# Antibody Fv recognition of the phosphocarrier protein HPr

The target was the phosphocarrier protein HPr from Lachnospiraceae.

Target sequence: MESVKICFDNADEVWKFVNTIRKFDGEYDLAMGSYTVDAKSILGVCALGTGKSLELKLINPKGEENQLLTALHEYMVKK

Starting Fv, numbered sequentially along each chain: VH: EVQLVQSGAEVKKPGSSVKVSCKASGGTSRHPAYSWVRQAPGQGLEWMGVIVPRAGITNYAQKFQGRVTITADESTSTAYMELSSLRSEDTAVYYCARLGDGAKAFGSWGQGTLVTVSS VL: NFMLTQPHSVSESPGKTVTISCTRSSGSISSGYVQWYQQRPGSAPTTVIYENDERPSGVPDRFSGSIDSSSNSASLTISGLKTEDEADYYCQSLDISSKVFVFGGGTKLTVL

A model of the two together, with the target as the first chain:
């Protein structure tokens, strides 16, 4: 399963992330340890919080993974 | 489509507790989430709290903090709301609602459970 | 936390268009999704608009939602008004910072 690490600096970034990813058709999860949320759920993503390294899991990207990751590049954690 | 069936009406005395159940059937979700909302006679909707079991999230409205406990049993697809130290002003219809995937708000509502608190 | 303010009641004749407002007291209306629920007497609420302007399956297209940043408000618009639309309507949004759901006070729609 393809995944990338992301992080939010503040609540505004959480909102923008959710607004961005909900425009894509695929199924995506955001995880912190054993907890997982729907990446398109503002309640879920808010609950994981800011300032932490999170794992964006591409459950079913439906061929849009490159467009998605380009749109989300500002949230990616540098290697 | 998800259908939500709640437990039956209850009559309680002040100072006691009530636990209302909400069983979900049909539909599928990777991240089931349940919210509880109440409505006193002639009044508007009042949010009480939410649980998202797979995210480890439980959050309550400040007004109910310390008196409300929301739990879920994923094996039976059932959510529970327990309200303690009941007062007459807790007389209301209590609704459960299931949040849809992708934050689509309350996708389905239960039929409501009337809780009457009287001496 | 913010409040969502709705008019107490609105009325309009069958066939006409009505708009119900929902004004956010602090912070931007654009920083949370707005939902609208219809509640007929004696019944549980049902969702008629979610995520500002989306309709659930089965909701007629004469129901529409919008938000307006300049007035910091959301609106539910019902065109081609029918007597069966007579109900209470509630807006709702999420306060992201406190992670609580906020409901408006509700609007009674009367179809004359």
């Amino acid at each position: 399963m393809e995944s990338v690490k992301i992080c939010f600096d503040n609540a505004d970034e959480v909102w923008k992330f959710v607004n961005t990813i909900r425009k894509f058709d695929g199924e995506y999860d955001l995880a912190m340890g054993s907890y997982t949320v729907d990446a398109k759920s503002i309640l879920g993503v808010c609950a994981l919080g800011t300032g932490k390294s999170l794992e964006l899991k591409l459950i079913n990207p439906k061929g849009e993974e490159n467009q998605l990751l380009t749109a989300l590049h500002e949230y990616m954690v540098k290697k | 489509e998800v259908q939500l069936v709640q437990s039956g009406a209850e009559v309680k005395k002040p100072g006691s507790s009530v636990k209302v159940s909400c069983k979900a059937s049909g539909g599928t979700s990777r991240h089931p989430a349940y919210s509880w909302v109440r409505q006193a006679p002639g009044q508007g909707l009042e949010w009480m709290g939410v649980i998202v079991p797979r995210a480890g999230i439980t959050n309550y409205a400040q007004k109910f903090q310390g008196r409300v406990t929301i739990t879920a049993d994923e094996s039976t697809s059932t959510a529970y709301m327990e309200l303690s130290s009941l007062r007459s002003e807790d007389t209301a219809v209590y609704y459960c609602a299931r949040l849809g995937d992708g934050a689509k708000a309350f996708g389905s509502w239960g039929q409501g459970t009337l809780v009457t608190v009287s001496s | 936390n913010f409040m969502l303010t709705q008019p107490h009641s609105v009325s309009e004749s069958p066939g006409k268009t009505v708009t119900i407002s929902c004004t956010r007291s602090s912070g931007s209306i654009s920083s949370g999704y707005v939902q609208w629920y219809q509640q007929r007497p004696g019944s549980a609420p049902t969702t008629v608009i979610y995520e500002n302007d989306e309709r659930p399956s089965g909701v007629p297209d004469r129901f529409s939602g919008s938000i307006d940043s300049s007035s910091n408000s959301a609106s539910l618009t019902i065109s081609g008004l029918k007597t069966e639309d007579e109900a209470d309507y509630y807006c709702q949004s999420l306060d992201i910072s406190s992670k609580v759901f906020v409901f408006g006070g509700g609007t009674k729609l009367t179809v004359l």

All structures and changes in binding described here were predicted by computation, not observed in experiments.

## The VH loops and the target's strands and helices

The first variant combined VH His31 to Tyr with VL Gly32 to Ser. The histidine had rested against target Asp29, Thr36, Val37 and Asp38, with hydrogen bonds to Asp29 and the Asp38 backbone, while the glycine only grazed target Trp15. Predicted binding was essentially unchanged, and the starting design remained the reference, the best design so far. The tyrosine kept the histidine's contacts except the backbone bond, the serine added little, and VH Arg30 lost its salt bridge to target Glu27.

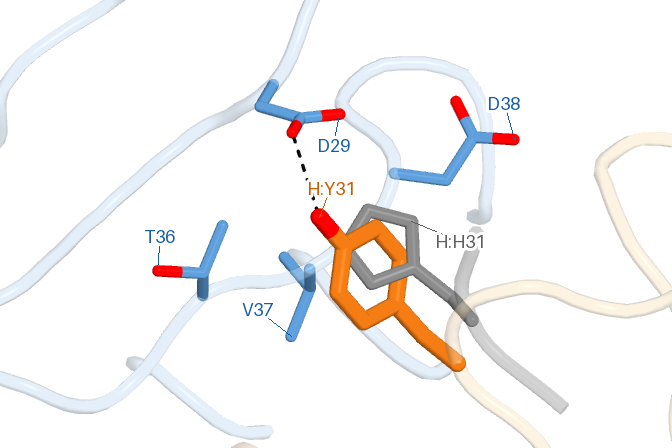
VH His31 to Tyr beside target Asp29, Thr36, Val37 and Asp38, with the old side chain in gray, the new one in orange and target residues in blue. Each close-up shows one of several predicted models, with close polar atoms joined by dashes; the text follows the consensus of the predictions, so the two can differ.

VH Lys104 to Asp replaced a CDR-H3 residue that had no lasting contact with the target. The modelled interaction became much stronger, and this variant became the reference. The aspartate formed a salt bridge with target Arg22, lay against Ser41 and Ile42, and hydrogen-bonded to Ser41 and the backbone of Ile42 and Leu43. These last residues begin a helix, where exposed backbone NH groups attract negative charge. Together with the nearby arginine, that probably explained the preference for a carboxylate over a positively charged amine.

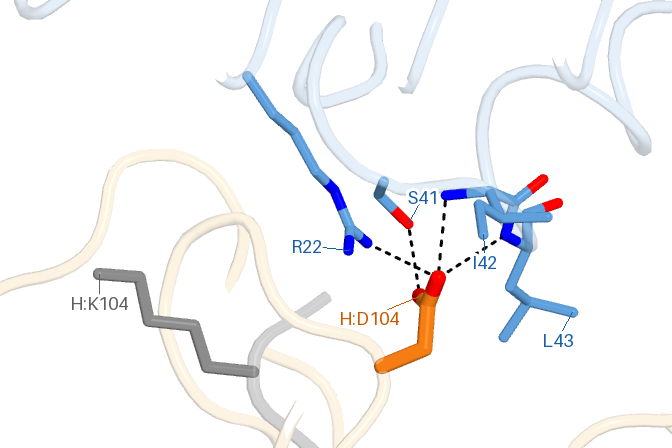
VH Lys104 to Asp with target Arg22, Ser41, Ile42 and Leu43, the old binder superimposed on the new pose.

In CDR-H2, VH Gly56 to Val added a side chain where the glycine had just brushed target Tyr35. The variant ranked level with the reference and was set aside. The valine did pack against Tyr35, but that contact apparently offered little net benefit.

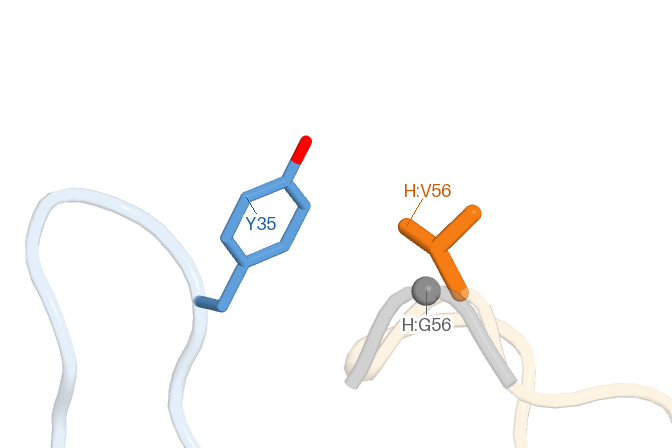
VH Gly56 to Val next to target Tyr35.

VH Arg30 to Lys was paired with VH Arg54 to Ser. VH Arg30 had formed salt bridges with target Glu27, Asp29 and Asp38 and a hydrogen bond to the Tyr28 backbone, while VH Arg54 had bonded to target Thr36 backbone to backbone. Predicted affinity held steady, and the reference stood. The lysine bridged only to Asp29, and VH His31 and VH Val50 lost contacts. The serine kept the backbone pairing and added a hydrogen bond to the Thr36 backbone. Either both substitutions were tolerated or their effects cancelled.

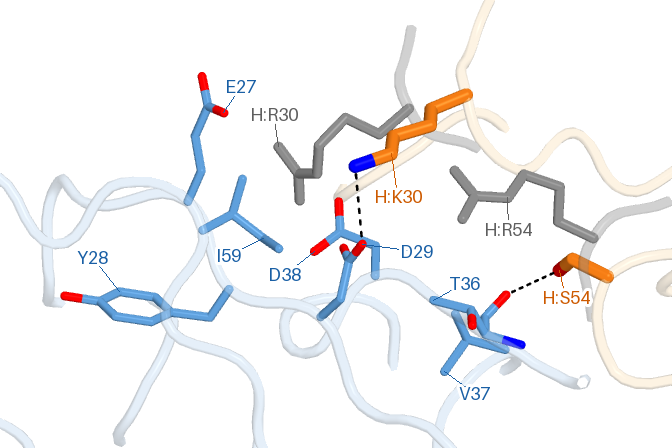
VH Arg30 to Lys and VH Arg54 to Ser among target Glu27, Tyr28, Asp29, Thr36 and Asp38.

## The VL face and the neighboring VH loops

VL Ile96 to Leu reshaped a CDR-L3 side chain that had lain against target Ile42 and Cys46. The modelled interface was about as good as before, and the substitution was not kept. The leucine held on to Ile42 and exchanged Cys46 for Trp15, suggesting that this hydrophobic patch could accept either shape.

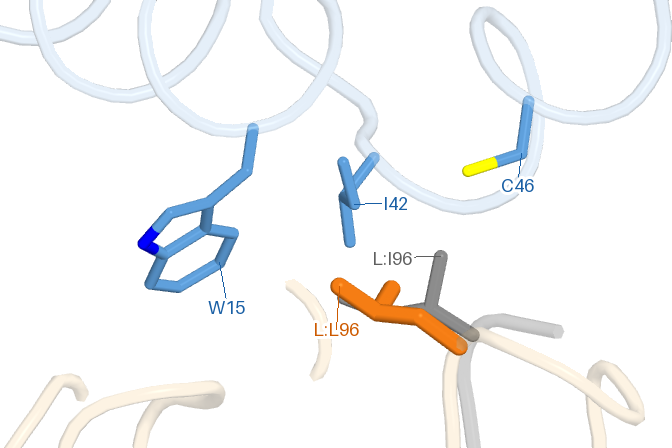
VL Ile96 to Leu with target Trp15, Ile42 and Cys46.

The next variant combined VH Arg30 to Lys, VH Gly56 to Leu and VL Tyr33 to Arg. The arginine had engaged the target's acidic cluster of Glu27, Asp29 and Asp38, and the glycine had skimmed Tyr35. The tyrosine had covered target Trp15, Arg22 and Ile42 and hydrogen-bonded to Asn19. Predicted binding was far weaker, and the reference was retained. No reliable pose emerged from which to read new contacts. Replacing an aromatic ring with a positive charge beside target Arg22 was a plausible cause, but that substitution was not tested alone.

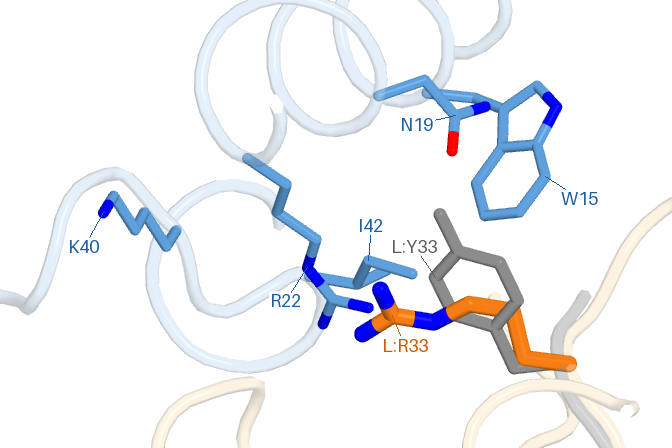
VL Tyr33 to Arg, with the variant placed on the earlier design's pose near target Trp15, Asn19, Arg22, Lys40 and Ile42.

VH His31 to Phe, VH Val52 to Ile and VH Gly56 to Asp were made together. The histidine had packed and hydrogen-bonded along the target's strands, while the valine and glycine had hardly reached target Leu43 and Tyr35, respectively. The ranking scarcely moved, and none was carried forward. The phenylalanine still covered target Thr36, Val37 and Asp38 but made no hydrogen bonds, the isoleucine packed against Leu43, and the aspartate found no steady partner. VH Asp104 lost its bonds to the helix backbone as VH Gly102 gained one, so gains and losses may have balanced.

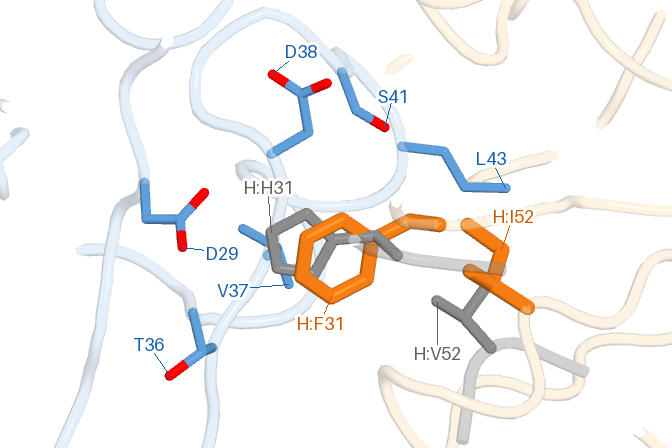
VH His31 to Phe and VH Val52 to Ile with target Asp29, Thr36, Val37, Asp38, Ser41 and Leu43.

VH Ala103 to Tyr enlarged a CDR-H3 residue that had made only glancing contact with target Arg22. Predicted affinity fell, so the alanine stayed. The tyrosine likewise only grazed Arg22, and the contacts did not explain the loss.

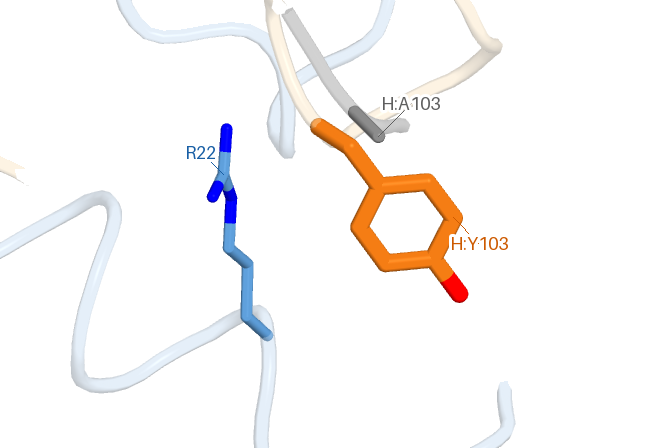
VH Ala103 to Tyr near target Arg22.

VL Tyr33 to Phe removed the hydroxyl from the residue that had bonded to target Asn19 and rested on Trp15, Arg22 and Ile42. The modelled interaction was about equally strong, leaving the reference in place. The phenylalanine lost the hydrogen bond but preserved the packing, which implied that the hydroxyl contributed little.

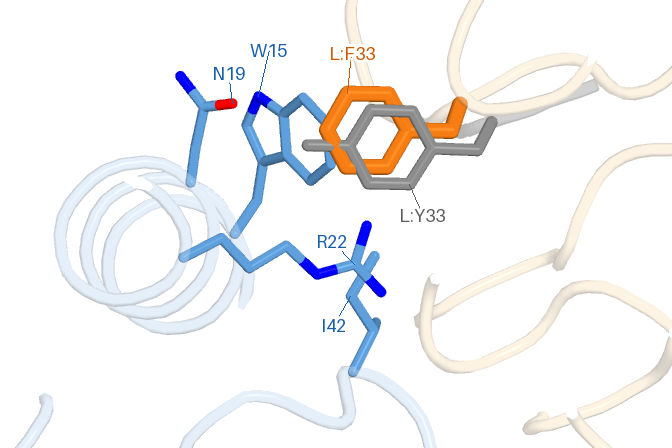
VL Tyr33 to Phe with target Trp15, Asn19, Arg22 and Ile42.

## The acidic cluster and the surface around target Leu43

VH Arg30 to Tyr came with VH Ala55 to Val. The arginine had spanned the acidic cluster, and the alanine had lightly touched target Tyr35, Thr36 and Val37. The modelled interface deteriorated sharply, and the variant was dropped. The tyrosine made no stable contact, the valine merely brushed Val37, and neighboring VH His31 lost contacts with target Asp29 and Thr36. Removing the positive charge was the likelier cause, although the valine could have contributed.

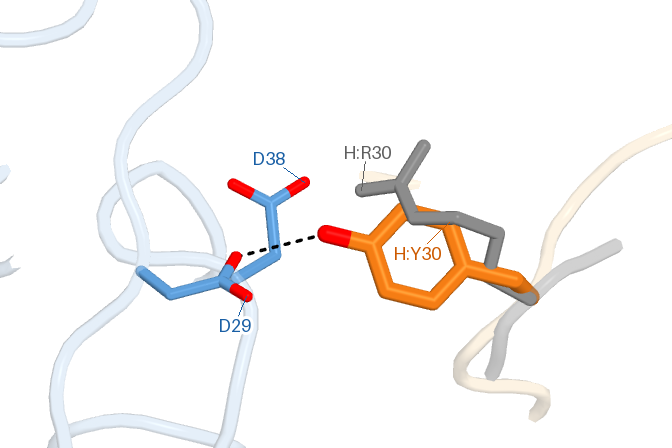
VH Arg30 to Tyr with target Asp29 and Asp38, the old binder superimposed on the new pose.

Within CDR-H2, VH Arg54 to Ser was now joined to VH Ile57 to Phe. The arginine had paired through its backbone with target Thr36, and the isoleucine had sat against target Ala47. Predicted affinity rose greatly, and both substitutions entered the reference. The serine again added a hydrogen bond to the Thr36 backbone, and the phenylalanine lay on Ala47. Elsewhere, VH Gly102 gained a backbone bond to target Ile42, while VH His31 and VH Asp104 gave up some contacts. A broad ring may have covered the helix surface around the small alanine more fully. The serine had brought no net gain alongside VH Lys30, but neither variant separated its effect from its partner's.

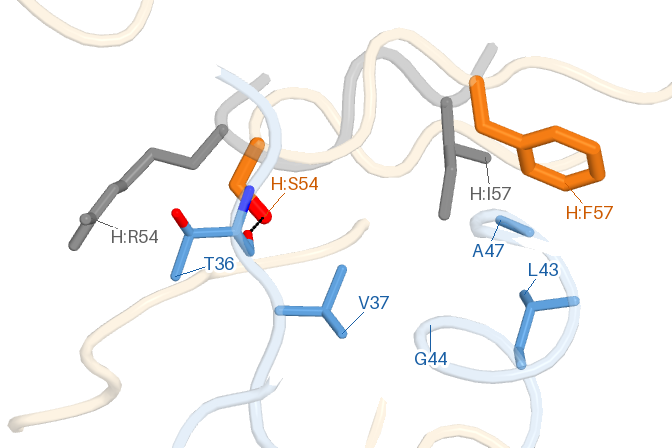
VH Arg54 to Ser and VH Ile57 to Phe with target Thr36, Val37, Leu43, Gly44 and Ala47.

Another variant carried VH Arg30 to Glu, VH Ala103 to Met and VL Phe101 to Leu. In the reference, the arginine had bridged the acidic cluster, the alanine had packed against target Ser41 and Leu43, and the phenylalanine had also met Leu43. This combination ranked far lower and was discarded. The Fv adopted a different pose, with the glutamate lacking any steady contact and the methionine and leucine only skimming the target. Repulsion between the glutamate and the acidic cluster was a likely contributor, possibly compounded by looser packing around Leu43.

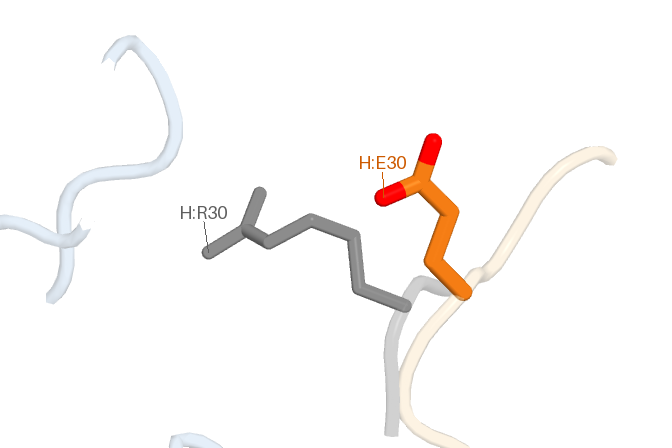
VH Arg30 to Glu, with the old binder superimposed on the new pose and no target residue near enough to show.

VH Leu99 to Phe altered a CDR-H3 residue that had scarcely reached target Leu43. Predicted binding stayed much the same, and the leucine was retained. The ring packed against Leu43 and VH Asp104 recovered hydrogen bonds, but VH Gly102 and VL Leu94 lost contacts with target Ile42, perhaps an even exchange.

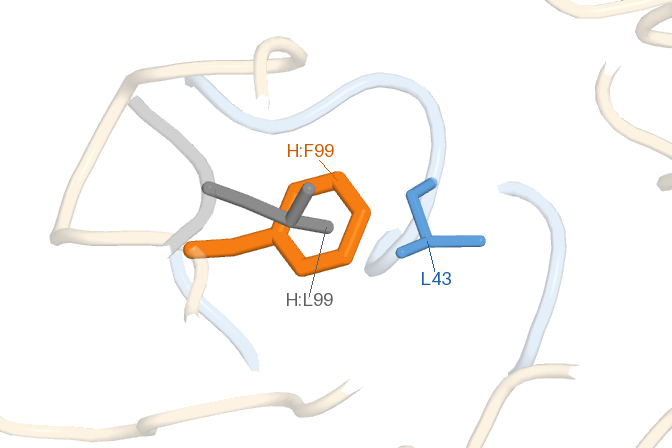
VH Leu99 to Phe beside target Leu43.

## The hydrophobic patches and their borders

VH Val52 to Ile, VH Ala103 to Gln and VL Ser31 to Tyr were introduced together. The valine had packed against target Leu43, the alanine against Ser41 and Leu43, and the serine had only grazed Trp15. The modelled interface improved, making this variant the reference. The tyrosine settled against Trp15, the isoleucine maintained the Leu43 contact, and the glutamine lightly touched target Arg22 and Lys40. VH Asp104 also regained contacts with target Ser41 and Ile42. Aromatic packing on the tryptophan was a reasonable explanation, but the gain could be assigned only to the combination.

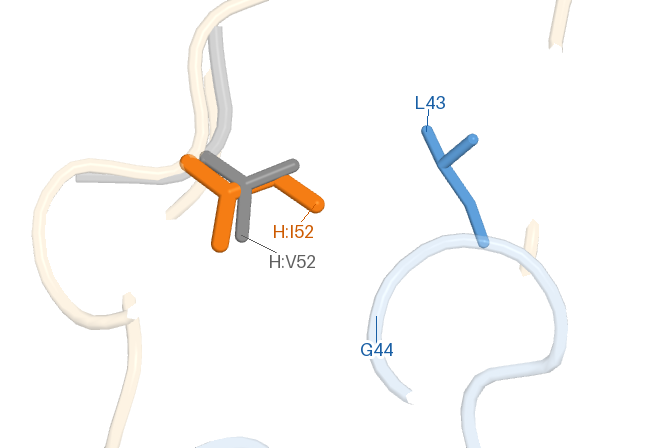
VH Val52 to Ile with target Leu43 and Gly44.

VH Gln103 to Thr shortened the side chain that had brushed target Arg22 and Lys40. There was no appreciable shift in predicted affinity, and the glutamine remained. The threonine made similarly faint contact with those residues and with target Ser41, consistent with a minor role for either polar side chain.

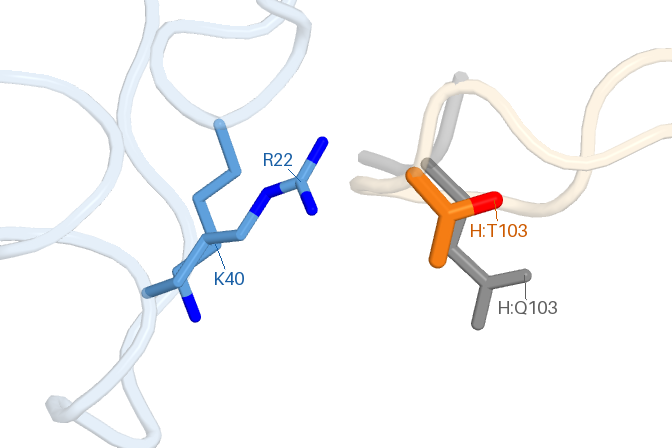
VH Gln103 to Thr near target Arg22 and Lys40.

VH Arg30 to Asn and VH Ile52 to Thr replaced residues that had engaged the acidic cluster and target Leu43, respectively. The modelled interaction became much weaker, and neither was adopted. The asparagine had no steady partner, the threonine hardly reached Leu43, and VL Lys99 also lost its packing there. The missing salt bridges and the thinner hydrophobic contact could both have played a part.

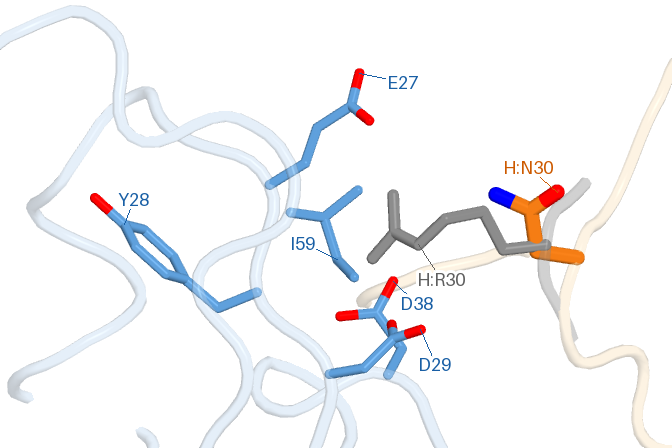
VH Arg30 to Asn with target Glu27, Tyr28, Asp29, Asp38 and Ile59.

VH Gly56 to Met placed a long, flexible side chain where the glycine had skimmed target Tyr35. The variant ranked alongside the reference and did not replace it. Like valine before it, the methionine packed against Tyr35, again suggesting that this contact was worth little.

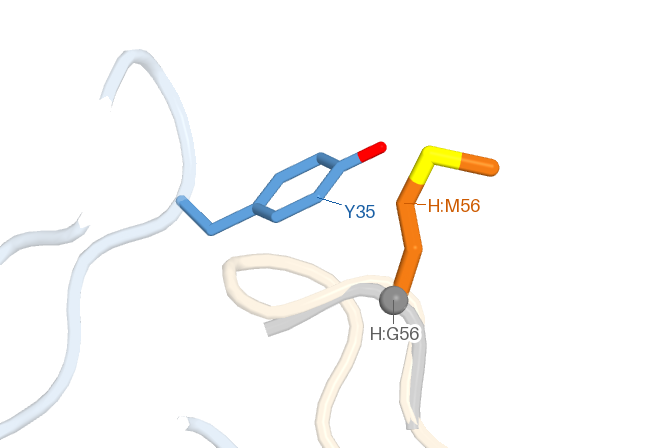
VH Gly56 to Met next to target Tyr35.

VH Arg30 to Lys was combined with VH Ala55 to Ser and VL Ile96 to Met. The arginine had bridged the acidic cluster, the alanine had lightly touched target Tyr35, Thr36, Val37, Ala47 and Leu48, and the isoleucine had rested on target Trp15 and Ile42. Predicted affinity fell steeply, and the reference was kept. The lysine reached only target Asp29, VH Ser54 lost its hydrogen bonds to Thr36, and VH Asp104 lost its bond to Ser41, although the methionine extended its packing to target Val14 and Cys46. Since VH Lys30 had once been tolerated, it was not clearly responsible. A hydroxyl in the largely nonpolar surroundings of VH position 55 may have disturbed CDR-H2, but this too was not isolated.

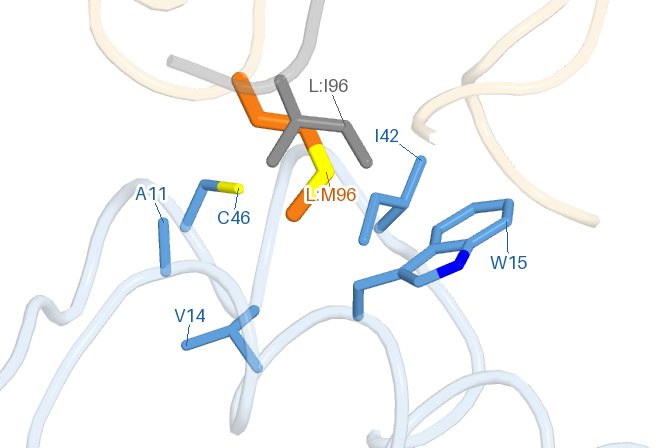
VL Ile96 to Met with target Ala11, Val14, Trp15, Ile42 and Cys46.

## The interface as a whole

The best design carried VH Val52 to Ile, VH Arg54 to Ser, VH Ile57 to Phe, VH Ala103 to Gln, VH Lys104 to Asp and VL Ser31 to Tyr. Its predicted binding was far stronger than that of the starting Fv, and its interface was modelled with confidence.

Final sequence: VH: EVQLVQSGAEVKKPGSSVKVSCKASGGTSRHPAYSWVRQAPGQGLEWMGVIIPSAGFTNYAQKFQGRVTITADESTSTAYMELSSLRSEDTAVYYCARLGDGQDAFGSWGQGTLVTVSS VL: NFMLTQPHSVSESPGKTVTISCTRSSGSISYGYVQWYQQRPGSAPTTVIYENDERPSGVPDRFSGSIDSSSNSASLTISGLKTEDEADYYCQSLDISSKVFVFGGGTKLTVL

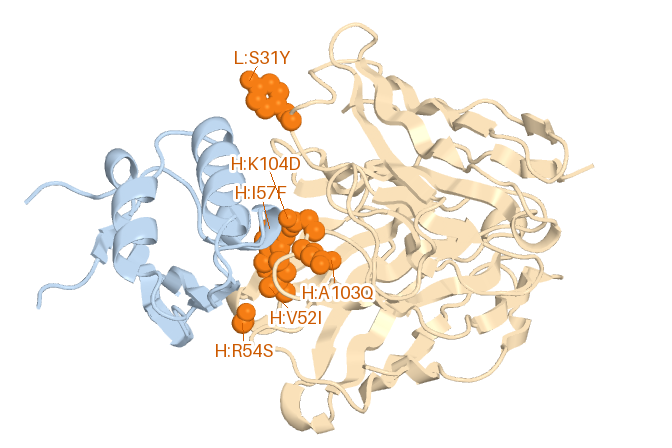
The whole final complex, with the target in pale blue, the Fv in pale orange and the side chains that differ from the start as orange spheres.

The predictions favored a binder that matched the target's charges locally. Aspartate at VH position 104, facing target Arg22 and the start of the Ile42 helix, gave the only large gain traceable to a single substitution. Arginine at VH position 30 covered target Glu27, Asp29 and Asp38 most fully. Lysine there was tolerated in one combination, whereas every variant with a neutral or acidic replacement ranked far lower, though each carried other substitutions too.

Around these charges, the predictions favored hydrophobic and aromatic cover. VH Val50, VH Ile52, VH Phe57, VL Leu94 and VL Phe101 surrounded target Leu43, with VH Phe57 also on Ala47. VL Tyr31, VL Ile96 and a ring at VL position 33, with or without its hydroxyl, covered target Trp15. Along the target's strands, the best design used VH His31 for packing and VH Ser54 for hydrogen bonds to the Thr36 backbone.

Extra packing from VH positions 56 and 99 brought no predicted advantage. The results argued against lysine at VH position 104 and tyrosine at VH position 103 and, less directly, against losing the positive charge at VH position 30, placing arginine at VL position 33, or putting polar side chains at VH positions 52 and 55.